Student: What surface does this antibody Fv cover on its target, a carbohydrate-binding family 25 protein from Syntrophomonadaceae?

The target sequence is: MASEIRMQGGVVASPYPVNTGENLKIIYNGLLAQSGADRVFLHMGYGPSTHWASIHDQEMMRTDRGFETTLKVERPDRINFCFKDSANNWDNNNGMNWSV

The starting Fv is: VH: QVQLTESGPGLVAPSQSLSITCTVSGFSLARAYIHWVRQPPGKGLEWLVVIDLLDRSYYNSALKSRLSISKDNSKSQVFLKMNSLQTDDTAMYYCARLGYYGYWGQGTTLTVSS VL: DIELTQSPATLSVTPGDSVSLSCRASQSISYYLHWYQQKSHESPRLLIKYATTLQSGIPSRFSGSGSGTDFTLSINSVETEDFGMYFCQQGSDYPYTFGGGTKLEIK

Co-folded model of the target and the binder:
Amino acid sequence: MASEIRMQGGVVASPYPVNTGENLKIIYNGLLAQSGADRVFLHMGYGPSTHWASIHDQEMMRTDRGFETTLKVERPDRINFCFKDSANNWDNNNGMNWSV
Amino acid sequence: QVQLTESGPGLVAPSQSLSITCTVSGFSLARAYIHWVRQPPGKGLEWLVVIDLLDRSYYNSALKSRLSISKDNSKSQVFLKMNSLQTDDTAMYYCARLGYYGYWGQGTTLTVSS
Amino acid sequence: DIELTQSPATLSVTPGDSVSLSCRASQSISYYLHWYQQKSHESPRLLIKYATTLQSGIPSRFSGSGSGTDFTLSINSVETEDFGMYFCQQGSDYPYTFGGGTKLEIK
Repeated sequence: MASEIRMQGGVVASPYPVNTGENLKIIYNGLLAQSGADRVFLHMGYGPSTHWASIHDQEMMRTDRGFETTLKVERPDRINFCFKDSANNWDNNNGMNWSV
Repeated sequence: QVQLTESGPGLVAPSQSLSITCTVSGFSLARAYIHWVRQPPGKGLEWLVVIDLLDRSYYNSALKSRLSISKDNSKSQVFLKMNSLQTDDTAMYYCARLGYYGYWGQGTTLTVSS
Repeated sequence: DIELTQSPATLSVTPGDSVSLSCRASQSISYYLHWYQQKSHESPRLLIKYATTLQSGIPSRFSGSGSGTDFTLSINSVETEDFGMYFCQQGSDYPYTFGGGTKLEIK
């Protein structure tokens, strides 16, 4: 039975926990989504929260739940992420970011 | 009820400056992008500027030297200023939440005439 | 800047006809394309967002299609209330831009 984690700042991730090789769905309905940003990107990386590895941006799709994307988990490591829009506004959870 | 309402001077002489106010209600301005769009009589829509969550702005390329935008979240107001007005700046001026939300004010007419 | 070219400029039809309006972007804008309707003496109204998503409260005779550079707004069985101007707007990159508009008028 798949489960999800609901995090502060309008983030839901499923499944939780997620295993290497599985797809992780991220739904973001936080500050950028509610403010009316047209384009939002997941900014993510693996490893310690202070040293992200394999950093990349992944475009998210606008839905009625906010912005959504699915990523394949490629490493058995912590996944750290935050969000940015096309105007270079960031939502980094007041500096804490998000991790799963 | 979401509402955006523009107010401005109506008639302005050439070379003067425009100041138009957008007053919003039904949502938090501090958490909203607000756009300005104008429409000259009988013509199409021209995007002017957006103000974002951090009071940064992105401007129409042809007009950026004459435009500025600011806001006061406590008054729920957004302010558009345009300098060095010419007669071809005559238009209806709208404030809006574009895209996903799709909310527009009723517009306010600016006439630039001597 | 991303240029949006709308065609035709004017479309004359009889109520009950079905029509398609075109919007072409000068570079790919993915699906970041919104359609607005503007009737005489009114503010624009959002019809379609993100190329294909019908805005709440808009009649189902309106639909949108396309992605990348070519987009279409379709109206099945035009009603008398549909006459007016139609504009596309890209939300892919700042500065945002509008197309020049298509006037839908009674024949």

Tutor: It covers a helix and the following loop, L31 to R39, and two mostly loop stretches, E59 to D64 and D85 to N89. Numbering is sequential along each chain and follows no antibody scheme. All structures and effects here are computed predictions, untested by experiment.

Student: The first round is heavy-chain Y33F. This CDR-H1 tyrosine rests against target S35 and A37, shares a backbone hydrogen bond with S35, and hydrogen-bonds to D85 and N89. What happens?

Tutor: Predicted affinity rises sharply, and this becomes the template, the design that receives subsequent mutations. Phenylalanine loses the bonds to target D85 and N89, keeps the other contacts and adds packing against A87. Elsewhere, new contacts include a bond from light-chain H34 to target D38. Perhaps the hydroxyl's bonds do not repay the cost of removing it from water.

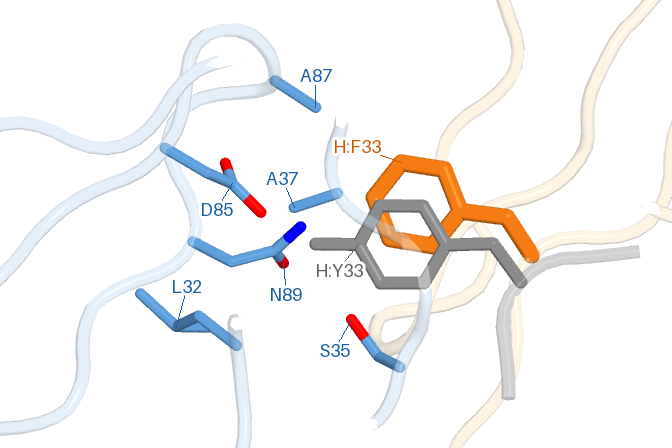
Heavy-chain Y33F, with the old side chain gray, the new one orange, and target residues including S35, A37, D85 and N89 blue. In every panel, a dashed line is a polar contact in that particular model; a bond that most other predictions lack is treated as absent in the text.

Student: What about heavy-chain R56T + light-chain Y50I? The CDR-H2 arginine hydrogen-bonds along target A87 to N89. The CDR-L2 tyrosine lies against target D38 and R62 and bonds to the D38 backbone.

Tutor: The pair is predicted to bind far worse. The Fv cannot be placed reliably, so the new contacts are unknown, and this round cannot apportion the loss.

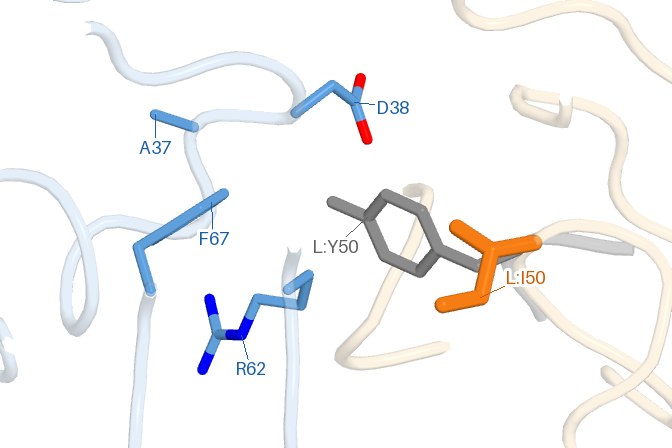
Light-chain Y50I, overlaid on the template's pose, near target D38 and R62.

Student: And light-chain Y50G alone, removing that ring from target D38 and R62?

Tutor: Predicted affinity falls steeply, again without a trustworthy pose. Glycine has no side chain to replace the packing or hydrogen bond, and it may also loosen the loop.

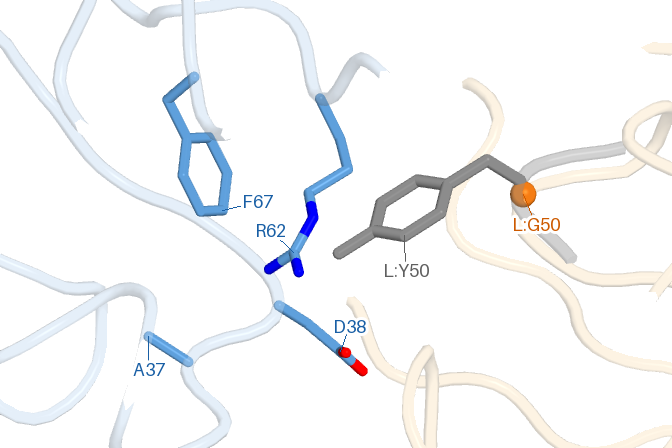
Light-chain Y50G beside target A37, D38, R62 and F67.

Student: In CDR-H3, heavy-chain Y100 leans on target R62. How does Y100N fare?

Tutor: It is predicted to diminish binding. Asparagine still meets target R62, so the contacts alone do not explain this. A broad aromatic face may suit arginine's flat, charged group better than a small amide does.

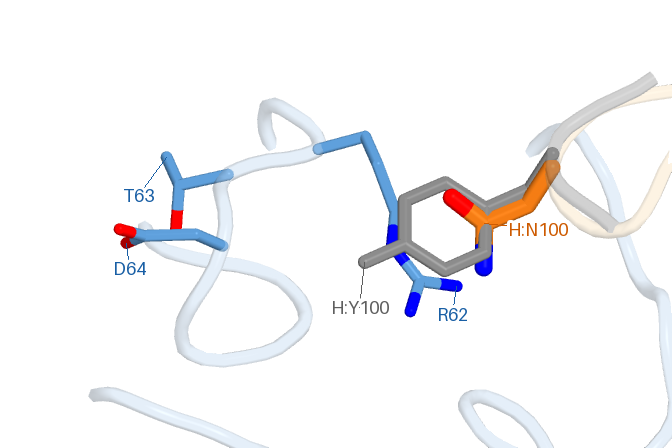
Heavy-chain Y100N beside target R62, T63 and D64.

Student: Suppose the same tyrosine against target R62 becomes threonine, heavy-chain Y100T?

Tutor: That variant is predicted to bind much worse. Threonine only grazes target D38 and R62, and light-chain H34 loses its bond to D38. The short, branched side chain probably lacks the reach to cover the arginine.

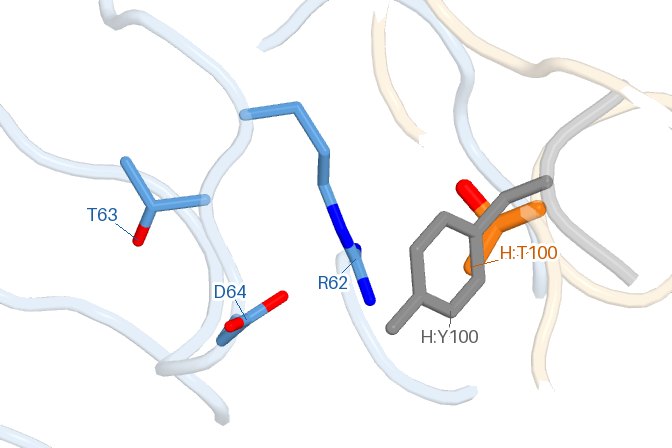
Heavy-chain Y100T with the target loop from R62 to D64.

Student: Light-chain Y50N puts an amide where the ring meets target D38 and R62. What follows?

Tutor: A large fall in predicted affinity. Asparagine hardly reaches target R62 and retains neither the packing nor the backbone bond at D38. As with glycine, the likely problem is losing tyrosine's length and flat surface.

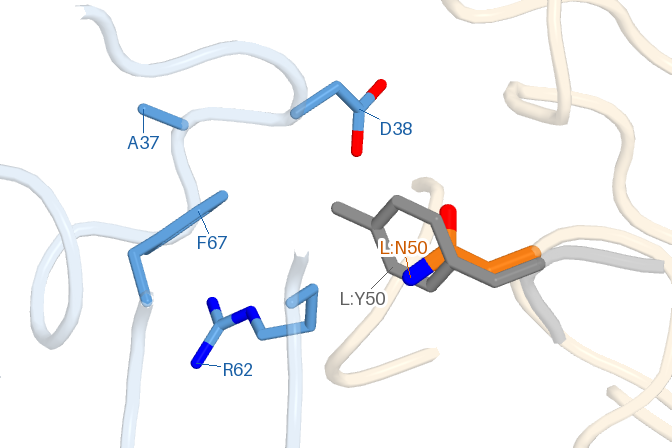
Light-chain Y50N near target D38 and R62.

Student: Heavy-chain R31, in CDR-H1, sits against L31 of the target helix. What does R31Q do?

Tutor: Predicted affinity falls. Glutamine still contacts target L31, so the cause is not evident. Arginine's charge or longer chain might contribute.

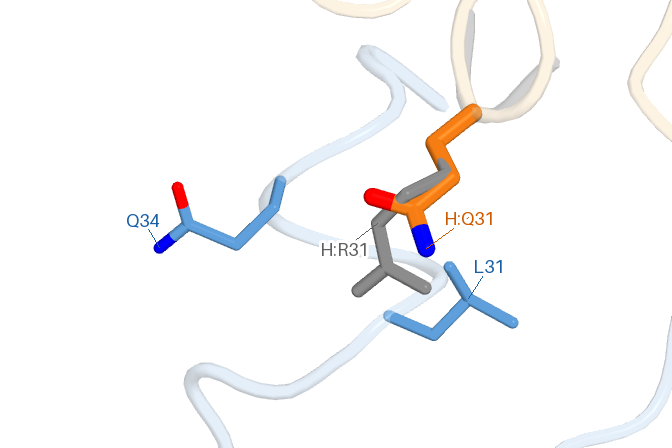
Heavy-chain R31Q beside target L31 and Q34.

Student: Next is heavy-chain Y100S + light-chain Y32F. The former tyrosine covers target R62. The latter, in CDR-L1, touches target D38, R39 and E59 and hydrogen-bonds to E59.

Tutor: Together they are predicted to diminish binding greatly, and no dependable pose emerges. Losing the ring at heavy-chain 100 is a plausible cause, given the earlier rounds, but the effect of removing the light-chain hydroxyl is not isolated.

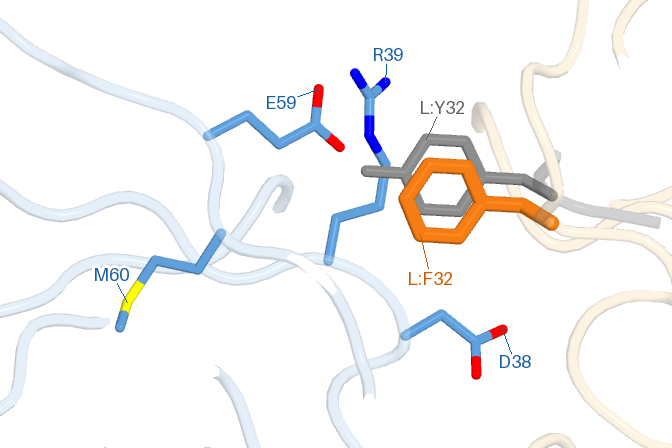
Light-chain Y32F with target D38, R39, E59 and M60.

Student: How about heavy-chain R56K + light-chain S92Y? The arginine touches target N88 and bonds to N89 and the backbones of A87 and N88. The CDR-L3 serine bonds through its own backbone to target R39.

Tutor: This pair is predicted to bind better, and both mutations join the template. Lysine keeps the bonds to target A87 and N89. Tyrosine preserves the backbone bond and adds packing against target R39. Another ring against an arginine could explain the gain, although neither mutation can be credited alone.

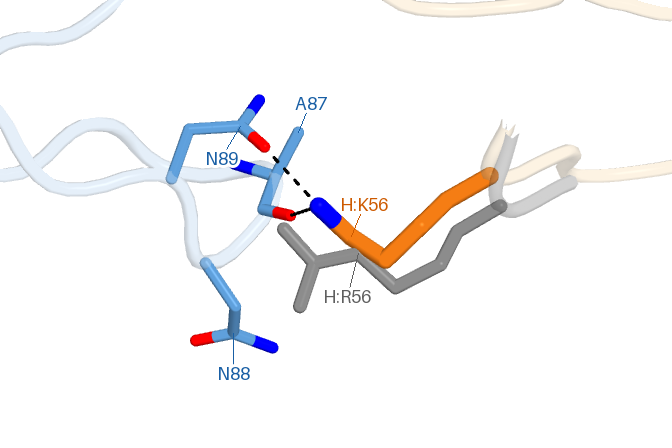
Heavy-chain R56K beside target A87, N88 and N89.

Student: Then comes heavy-chain Y100S + light-chain Y92S, replacing the tyrosines against target R62 and R39, respectively. What is the result?

Tutor: Predicted affinity falls a long way. Heavy-chain S100 merely brushes target D38 and R62, light-chain S92 keeps only its backbone bond to target R39, and light-chain H34 loses its bond to target D38. The pattern resembles heavy-chain Y100T, suggesting that position matters here too, though the reversion may contribute.

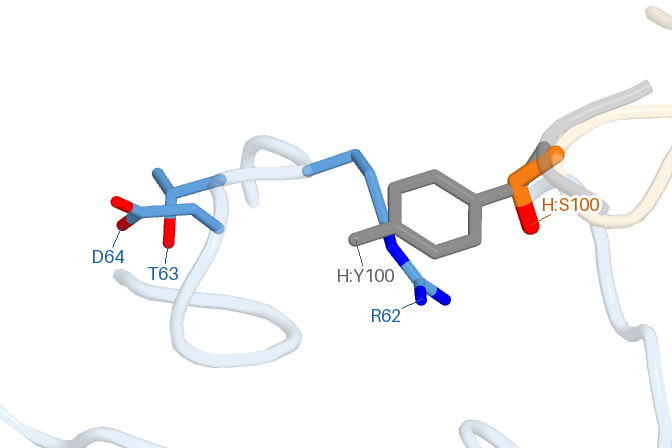
Heavy-chain Y100S near target R62, T63 and D64.

Student: Heavy-chain D52, in CDR-H2, hydrogen-bonds to target N89. What happens with D52F?

Tutor: It is predicted to boost binding and is carried into the template. The ring settles against target A87 and N89. Heavy-chain K56 loses its bond to N89, while heavy-chain R31, F33 and L53 gain contacts at target S35 or G36. As with heavy-chain Y33F, this patch seems to reward nonpolar packing over a hydrogen bond to N89, and the mutation may also avoid partly burying a charge.

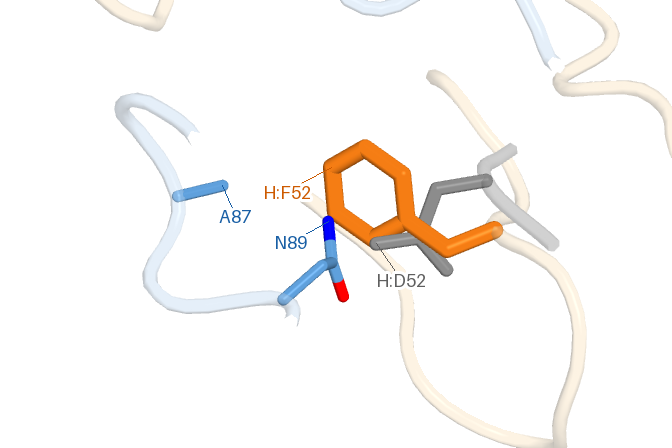
Heavy-chain D52F beside target A87 and N89.

Student: What of heavy-chain F52N+K56N? The phenylalanine covers target A87 and N89, and the lysine now bonds to the backbones of target A87 and N88.

Tutor: The design is predicted to bind worse. Heavy-chain N52 makes scant contact, and N56 keeps only the bond to target A87. Other contacts shift, with bonds to target A33, S35 and R39 lost despite gains around A87 and N89. Reduced packing and reach probably matter, but their shares are unclear.

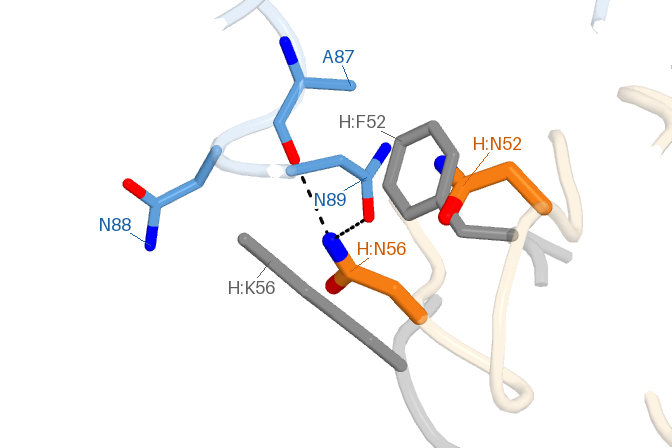
Heavy-chain F52N+K56N with target A87, N88 and N89.

Student: Heavy-chain Y101, in CDR-H3, lies against target Q34 and G36 and bonds to the backbones of A33 and Q34. How does Y101F compare?

Tutor: Predicted affinity is about the same, so the template stays. Phenylalanine keeps the packing without those bonds, suggesting that they bring little net benefit.

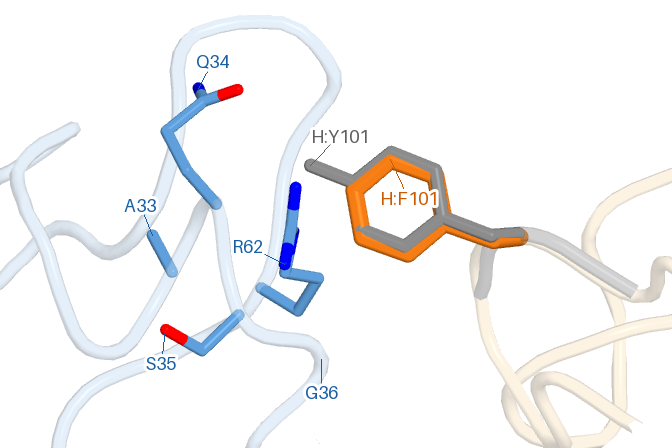
Heavy-chain Y101F near target A33 to G36 and R62.

Student: And heavy-chain A32L, where the CDR-H1 alanine only skims target S35?

Tutor: Predicted binding is essentially unchanged, and the template keeps alanine. Leucine makes only glancing contact with target Q34 and S35, while hydrogen bonds elsewhere come and go. The extra bulk apparently finds little to rest on.

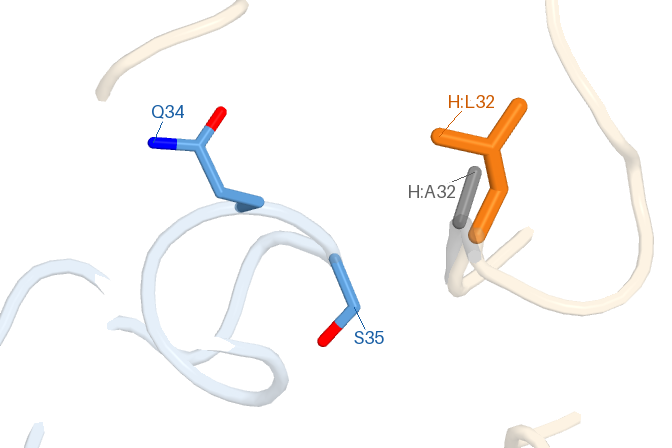
Heavy-chain A32L beside target Q34 and S35.

Student: What about light-chain Y92R+Y96N, both in CDR-L3? Y92 packs against and hydrogen-bonds to target R39, and Y96 does likewise with target D38.

Tutor: Predicted affinity holds roughly level, and the template is retained. Light-chain R92 keeps the packing and backbone bond but brings a like charge near target R39. Light-chain N96 has no lasting contact, and light-chain Y50 loses a bond to target D38. The contacts do not explain why these changes are tolerated.

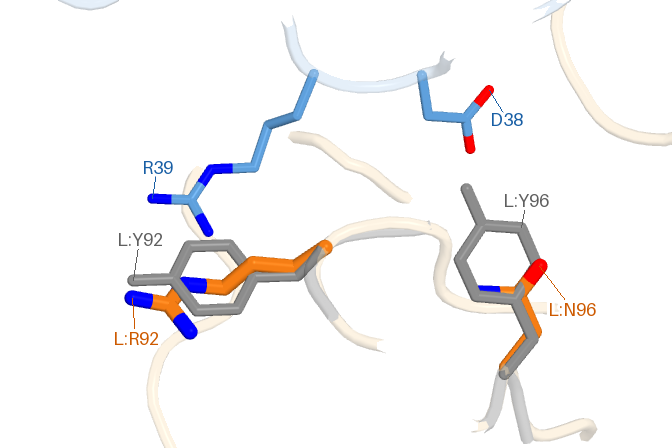
Light-chain Y92R+Y96N with target D38 and R39.

Student: Which design comes out best overall?

Tutor: The one with heavy-chain Y33F+D52F+R56K and light-chain S92Y. It is predicted to bind far better than the starting Fv, with a confidently modelled interface.

Its sequence is: VH: QVQLTESGPGLVAPSQSLSITCTVSGFSLARAFIHWVRQPPGKGLEWLVVIFLLDKSYYNSALKSRLSISKDNSKSQVFLKMNSLQTDDTAMYYCARLGYYGYWGQGTTLTVSS VL: DIELTQSPATLSVTPGDSVSLSCRASQSISYYLHWYQQKSHESPRLLIKYATTLQSGIPSRFSGSGSGTDFTLSINSVETEDFGMYFCQQGYDYPYTFGGGTKLEIK

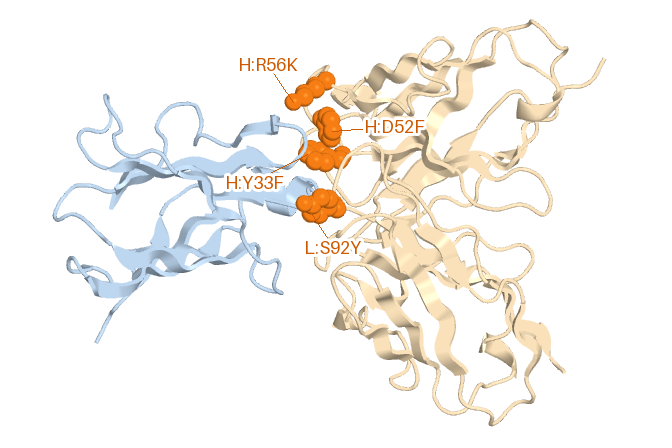
The whole final complex, with the target pale blue, the binder pale orange, and side chains that differ from the start as orange spheres.

Student: So what does this target want from a binder?

Tutor: The predictions favor phenylalanine at heavy-chain 33, against target S35 to A37, and at heavy-chain 52, against target A87 and N89. They strongly favor keeping the tyrosines at heavy-chain 100 and light-chain 50, around target R62 and D38. Arginine is preferred to glutamine at heavy-chain 31. Lysine at heavy-chain 56, reaching the target backbone, is favored jointly with tyrosine at light-chain 92, against target R39.

There appears to be latitude for phenylalanine at heavy-chain 101, leucine at heavy-chain 32, and the paired change at light-chain 92 and 96. The predictions argue against small side chains facing target R62, against asparagines at heavy-chain 52 and 56 together, and against preserving hydrogen bonds to target N89 at the expense of packing.